User: The target is a head decoration protein from Gammaproteobacteria: MEFTSKAALSHKNVIGSGKGAKVHQITAGAITDLDIGHVIVITKEGIQGRWDGLTIPTEDIDDGAGGTITVTAAYRLAIVTRKQFTGDASVTALVKGDYVRENVVLADDSALPAEAQFMLTLSDLWAEGEW

The starting design is a 72-residue minibinder: SPEDEIKILGLSIKGHSFAALVRLRGVILIVAYENPGIELTPEKVREILERNRPVIVEKAKEQAEFNRKILN

This is the structural model for those sequences.
Amino acid sequence: MEFTSKAALSHKNVIGSGKGAKVHQITAGAITDLDIGHVIVITKEGIQGRWDGLTIPTEDIDDGAGGTITVTAAYRLAIVTRKQFTGDASVTALVKGDYVRENVVLADDSALPAEAQFMLTLSDLWAEGEW
Amino acid sequence: SPEDEIKILGLSIKGHSFAALVRLRGVILIVAYENPGIELTPEKVREILERNRPVIVEKAKEQAEFNRKILN
Repeated sequence: MEFTSKAALSHKNVIGSGKGAKVHQITAGAITDLDIGHVIVITKEGIQGRWDGLTIPTEDIDDGAGGTITVTAAYRLAIVTRKQFTGDASVTALVKGDYVRENVVLADDSALPAEAQFMLTLSDLWAEGEW
Repeated sequence: SPEDEIKILGLSIKGHSFAALVRLRGVILIVAYENPGIELTPEKVREILERNRPVIVEKAKEQAEFNRKILN
């Protein structure tokens, strides 16, 4: 007998085989309206938003001569595993492991192209059955 | 280690180890240099790595520490 059923909000599963999968809660910050299958970008400042499939975070570093140089910021991609509700302090996401490609979408709700799937491997995220 | 990842990146740029490069997360340079208008030949990538080695090493260390925090 279910008294409250947050699990009934979705049957979509983005975690593939589950072997070696790591799912963590990540502080939500200012980002809202995340849902199962959203790819998100995480930096030292927290969740930056949904990933467009191409752009990686950068930062400007003082070049020591009054200018700046732009370099890659430390980041990871992750895949949201539970719908984010108003007031949630954290977002639950797959940070390592196999994912079900058909259930994962980019920021414009499009499917993952091959190039985006390749970039996800840099964050230890592998399309189930592809590798 | 970050130093090993950078060394493997330099040795693997010849193209036959691209998948290994991705998995070792030594591709921060390649991702950071991603330029839609530039063809990234092995020679071009090697030139970029050599020119920017100190920054690449430092950023690889920062990325590794961030990975540990997230995967912890």

How does it sit on the target?

Reply: Every structure and every effect on binding described here is computed rather than measured. The binder's helix supplies much of the interface. Its Phe66 nestles among target Ile42, Thr43, Lys44, Ala74, Tyr75 and Arg76, while its Ile70 and Leu71 lie against target Arg76 and Val95. Binder Gln63 hydrogen-bonds to the backbone of target Tyr75, and binder Lys59 forms a salt bridge with target Glu59. From the binder's second strand, Phe18 and Val22 meet target Phe118.

User: What do the binder mutations Phe18Ile, Val27Ala and Phe66Ile do?

Reply: They are predicted to be deleterious, so the start remains the reference, the best design so far. The mutant cannot be placed reliably on the target. Val27 has no lasting contact to lose, but both phenylalanines do, and the smaller, branched isoleucine may replace their flat rings poorly.

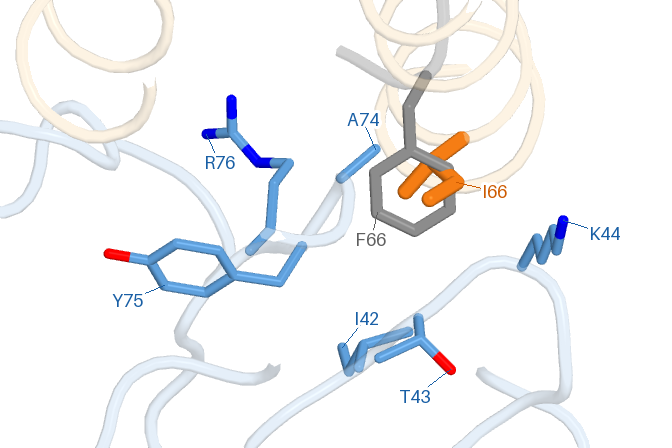
Phe66Ile is shown with the old side chain gray, the new one orange, and target residues including Ile42, Tyr75 and Arg76 blue. In every panel, a dashed line is a polar contact in that particular model; a bond that most other predictions lack is treated as absent in the text.

User: What about Glu3Tyr, Val55Ile and Lys61Arg?

Reply: This design is far superior by the score and becomes the reference. On the helix, Ile55 reaches target Ile61, where the shorter valine makes no stable contact. Binder positions 3 and 61 stay off the interface. The binder also shifts, bringing its third-strand Ile28, Leu29 and Ile30 against target Leu122, Thr72 and Ile56, respectively, while its Phe18 leaves target Phe118. Better hydrophobic contact is a plausible cause, though no single mutation can take the credit.

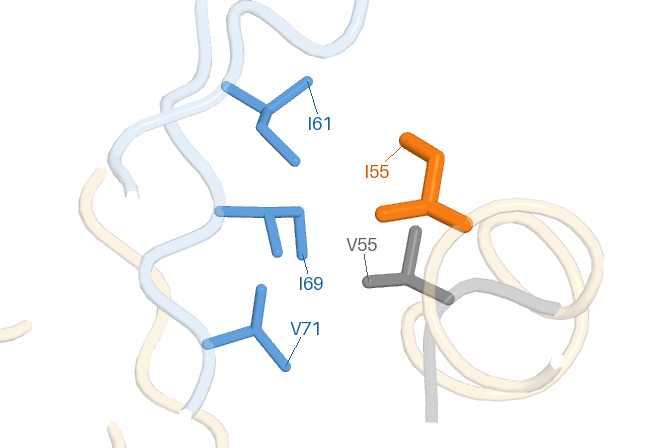
Val55Ile is shown with target Ile61, Ile69 and Val71.

User: How do Ile30Phe, Tyr33Lys and Gln63Trp fare?

Reply: The modelled interaction gets much weaker, and no dependable binding arrangement emerges. In the reference, binder Ile30 touches target Ile56 and Met119, and binder Tyr33 hydrogen-bonds to target Asp63 while resting along target Gly67 to Ile69. Losing that ring, or the hydrogen bond from binder Gln63, could matter, but the effects cannot be separated.

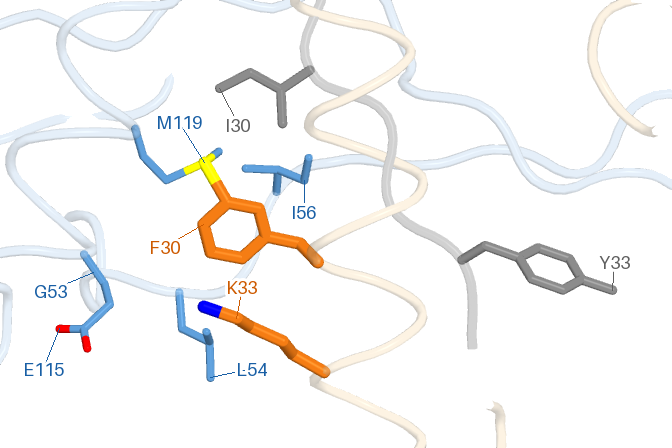
Ile30Phe and Tyr33Lys appear with target Ile56, Glu115 and Met119, with the old binder overlaid on the new pose.

User: And Lys14Gln, Ile30Leu and Ala32Met?

Reply: Together they are expected to reduce affinity greatly. The binder moves, and its positions 30 and 32 lose their backbone hydrogen bonds to target Thr72 and Thr70. Leu30 touches target Val71 instead, and binder Tyr33 loses its bond to target Asp63. Position 14, on the first strand, is uninvolved either way. Disrupted pairing between binder and target strands probably explains the drop.

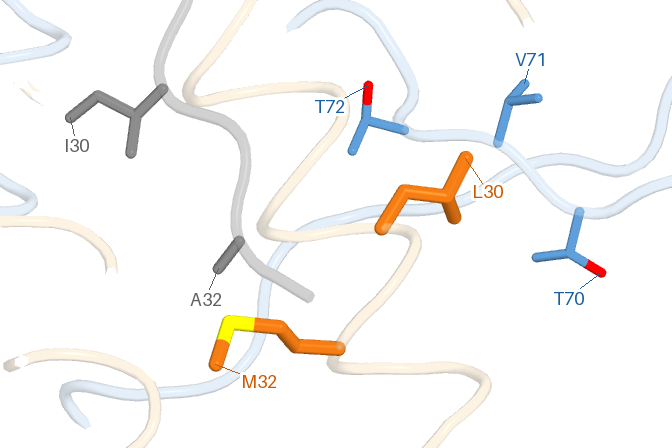
Ile30Leu and Ala32Met appear with target Thr70, Val71 and Thr72, with the old binder superimposed on the new pose.

User: What happens with Ile30Met and Ala32Arg?

Reply: The pair is computed to be favorable and is carried into the new reference. Met30 keeps the contacts with target Ile56 and Met119, both positions keep their backbone pairing, and the binder's own Ile56 now meets target Ile69. Flexible methionine may suit that hydrophobic patch, but such similar contacts do not clearly explain the gain.

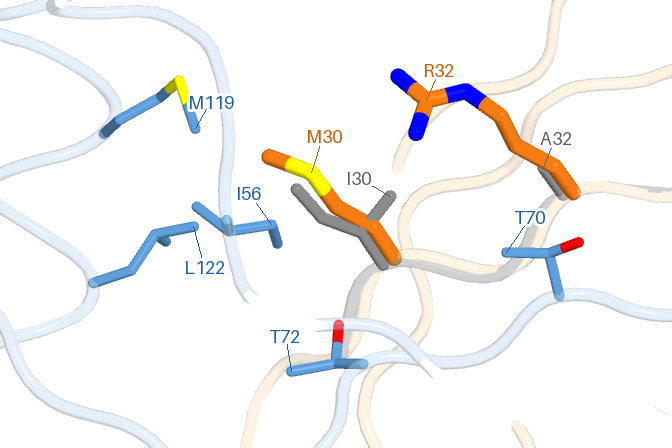
Ile30Met and Ala32Arg are shown with target Ile56, Thr70, Thr72 and Met119.

User: What comes of Glu34Asp, Ile55Tyr and Glu62Arg?

Reply: They are predicted to be neutral, so the reference stands. Tyr55 spreads beyond target Ile61 to Asp60, Ile69 and Val71, and hydrogen-bonds to the target backbone at Glu59 and Asp60. Binder position 34 still pairs with target Thr68, and position 62 still only grazes target Ala74. The broader contact brings no net gain.

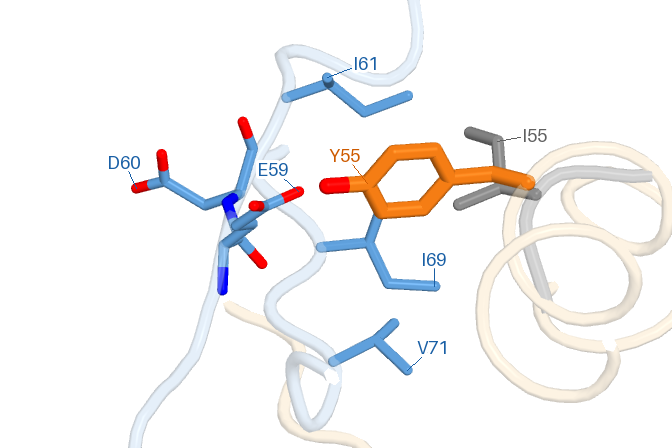
Ile55Tyr is shown among target Glu59, Asp60, Ile61, Ile69 and Val71.

User: And Glu34Asn with Ile55Phe?

Reply: The modelled interaction is about as strong as before. Phe55 covers much the same surface as tyrosine, and Asn34 retains the backbone bond, while binder Ile56 loses touch with target Ile69. Isoleucine at 55 seems already large enough.

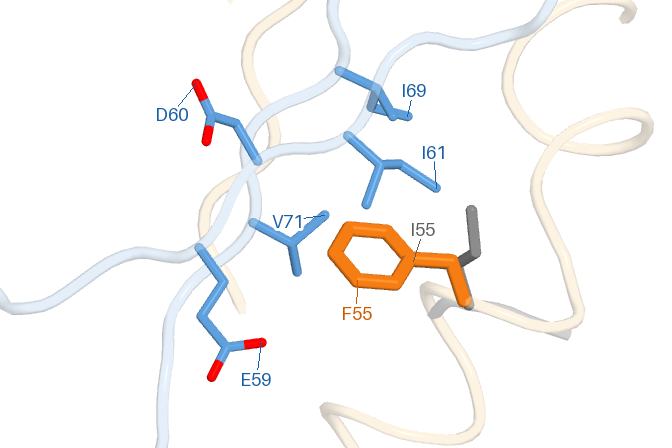
Ile55Phe is shown with target Glu59, Asp60, Ile61, Ile69 and Val71.

User: How about Leu24Phe, Ile28Gln and Arg32Lys?

Reply: This design is level with the reference by the score. Binder position 24, on the second strand, stays out of contact, Gln28 touches target Leu122 as isoleucine does, and Lys32 keeps the backbone bond to target Thr70. Lysine also preserves arginine's charge, so little changes there.

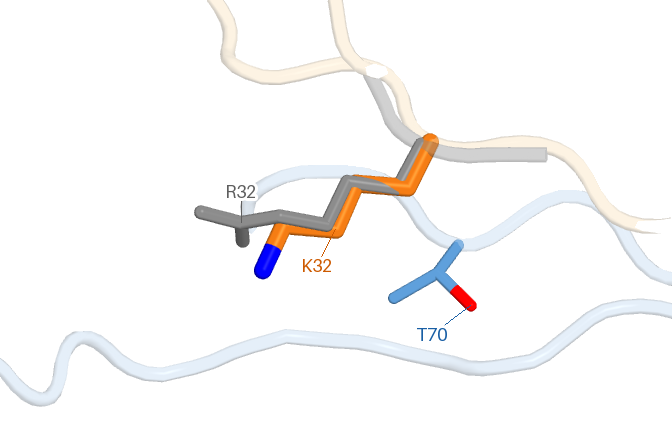
Arg32Lys is shown beside target Thr70.

User: What do Pro2Glu and Met30Pro do?

Reply: Affinity is expected to stay about the same. Binder position 2, in a loop, has no lasting contact in either form. Pro30 touches target Thr72 but gives up the hydrogen bonds to it, along with contact with target Ile56 and Met119. Proline has no backbone amide hydrogen to donate, so perhaps the rest of the strand holds the pairing.

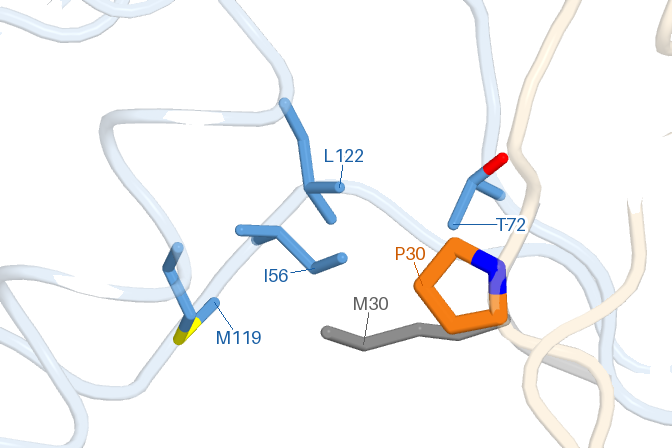
Met30Pro is shown with target Ile56, Thr72, Met119 and Leu122.

User: What about Glu34Arg and Lys59Gly?

Reply: Their computed effect is neutral. Despite the charge reversal, Arg34 keeps the backbone bond to target Thr68. Gly59 loses lysine's salt bridge to target Glu59 and its contact with target Val71, suggesting that these are dispensable unless Arg34 compensates.

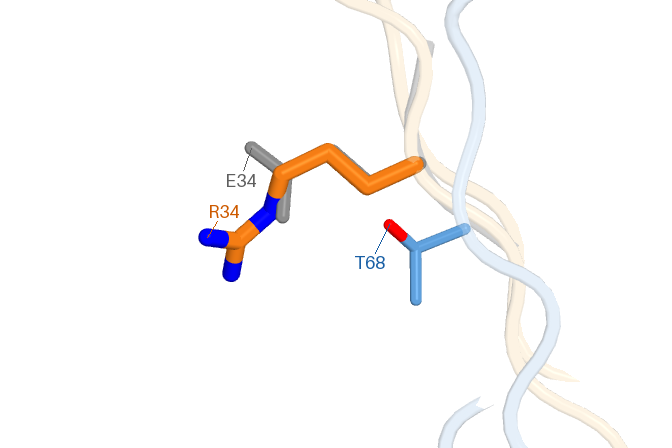
Glu34Arg is shown beside target Thr68.

User: And Leu24Ala, Met30Pro and Glu58Asp?

Reply: The design is neither superior nor inferior by the score. Binder positions 24 and 58 remain off the interface. Here Pro30 touches target Ile56 and Leu122 and keeps a hydrogen bond to target Thr72, though methionine's backbone-to-backbone pairing is gone. That link again appears expendable.

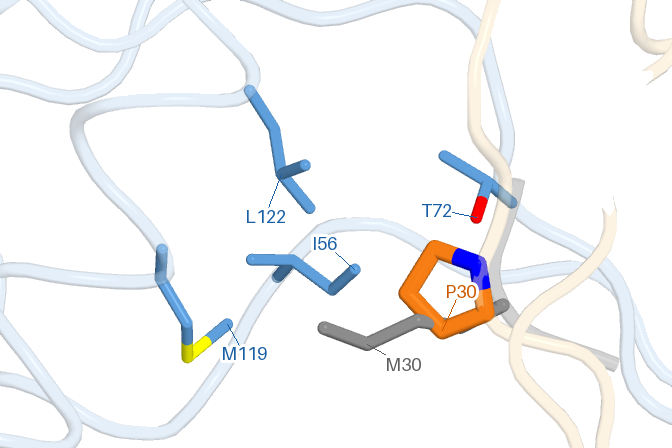
Met30Pro appears among target Ile56, Thr72, Met119 and Leu122.

User: How do Leu29Tyr, Lys59His and Phe66Trp turn out?

Reply: They are predicted to be strongly deleterious. Tyr29 still meets target Thr72, His59 trades the salt bridge with target Glu59 for a hydrogen bond, and Trp66 has the same neighbors as phenylalanine. Binder Met30 loses its backbone pairing, but the proline designs tolerate that. The bulkier rings may strain the fit, although the contacts leave the cause unclear.

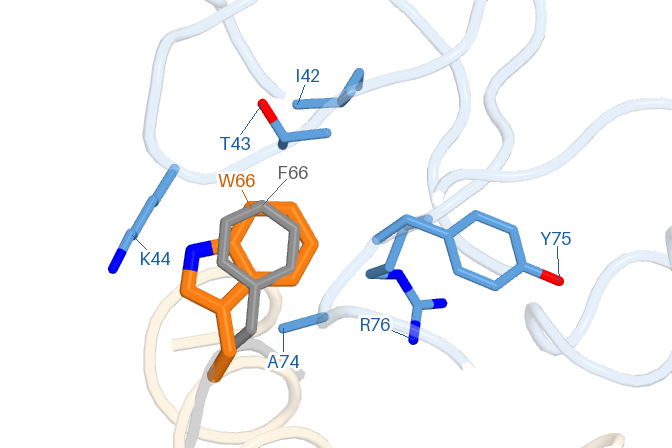
Phe66Trp is shown with target Ile42, Lys44, Tyr75 and Arg76.

User: What follows from Met30Glu, Arg32Gln and Glu34His?

Reply: No real change in affinity is predicted. Glu30 loses methionine's contacts with target Ile56 and Met119, yet the backbone bonds to target Thr72, Thr70 and Thr68 all persist, and binder Val31 gains contact with target Val71. This face of the strand seems to work mainly through its backbone.

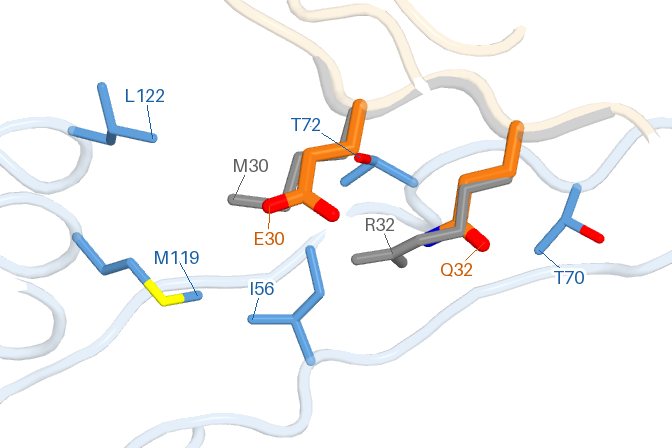
Met30Glu and Arg32Gln are shown with target Ile56, Thr70, Thr72 and Met119.

User: And Arg46Ser with Asn67Asp?

Reply: The modelled interaction holds steady. On the binder's helix, position 46 does not engage the target, while Asp67 turns a hydrogen bond with target Arg76 into a salt bridge. The cost of stripping water from the new charge may offset the attraction.

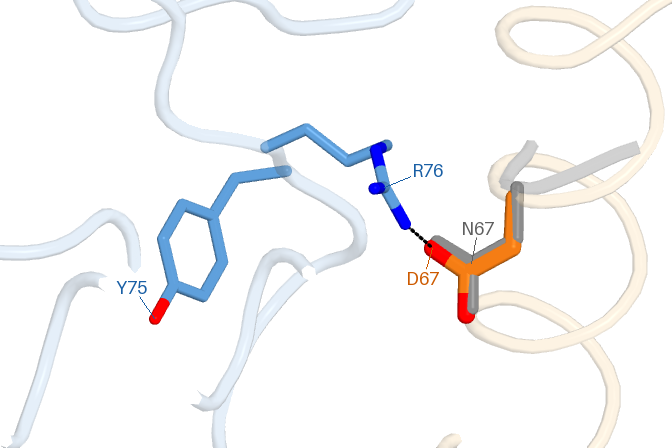
Asn67Asp is shown with target Tyr75 and Arg76.

User: What about Met30Phe, Arg32Lys and Glu34Thr?

Reply: These are computed to be neutral. Phe30 adds target Leu122 to methionine's contacts, and all three positions keep their backbone pairing. Since phenylalanine fits here, the earlier loss with Ile30Phe may owe more to the accompanying Tyr33Lys or Gln63Trp.

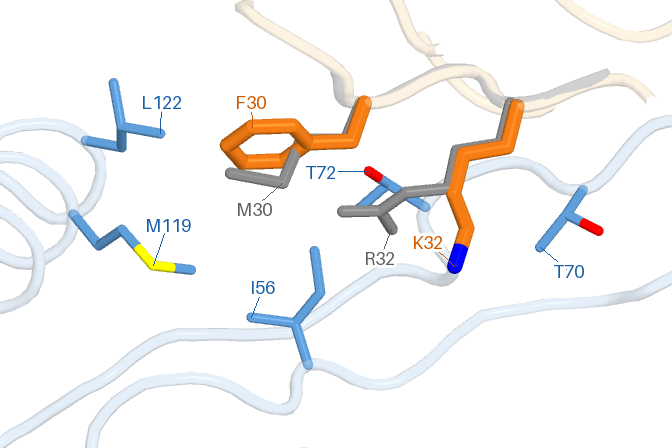
Met30Phe and Arg32Lys are shown with target Ile56, Thr70, Thr72, Met119 and Leu122.

User: How do Ile28Arg, Gln63Val and Phe66Tyr fare?

Reply: The design is far inferior by the score. Arg28 stays against target Leu122 and adds a hydrogen bond to the backbone of target Thr121. Val63 loses glutamine's bond to target Tyr75 and only brushes target Thr72 to Ala74. Tyr66 hydrogen-bonds to the target backbone at Ile42 and Thr43 but no longer nestles against Ile42. The lost glutamine bond or a hydroxyl in the phenylalanine site could be responsible.

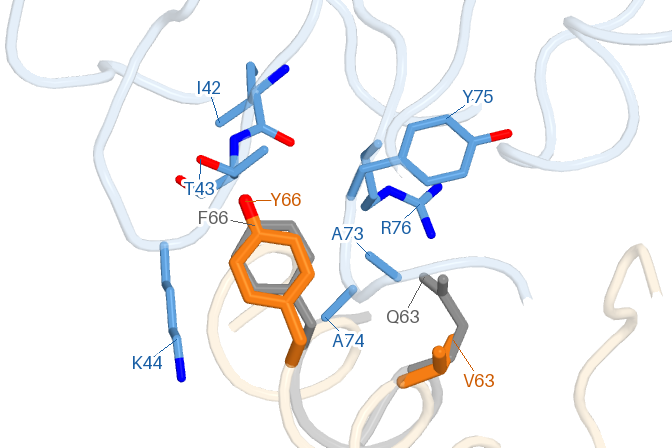
Phe66Tyr and Gln63Val are shown with target Ile42, Thr43, Ala74, Tyr75 and Arg76.

User: Which design is best overall?

Reply: It is the one carrying Glu3Tyr, Ile30Met, Ala32Arg, Val55Ile and Lys61Arg, which is far superior to the start by the score and has a confidently predicted interface. Its sequence is: SPYDEIKILGLSIKGHSFAALVRLRGVILMVRYENPGIELTPEKVREILERNRPIIVEKAREQAEFNRKILN

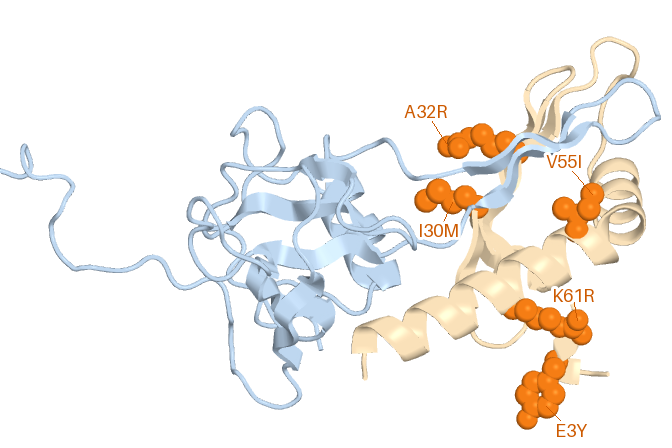
The whole final complex is shown with the target pale blue, the binder pale orange, and side chains that differ from the start as orange spheres.

User: What does this target want from a binder?

Reply: The predictions favor a strand and a helix working together. Binder positions 30, 32 and 34 pair through their backbones with target Thr72, Thr70 and Thr68. They accept varied side chains while the strand stays in place, with Met30 and Arg32 favored together over isoleucine and alanine. On the helix, position 55 appears to suit a hydrophobic side chain that reaches target Ile61, and isoleucine suffices.

The predictions also favor keeping binder Tyr33 by target Asp63, binder Gln63 bonded to target Tyr75, and binder Phe66 between target Ile42 and Arg76. Every design that changes one of these fares worse, though always alongside other mutations. The binder's hydrophobic Ile70 and Leu71 cover target Val95, but no alternatives are tested there.

The changes to avoid are those that unseat the strand, as the set containing Leu30 and Met32 does, or that replace Tyr33, Gln63 or Phe66. Designs with larger rings at 55 or an added salt bridge at 67 bring no predicted gain in affinity.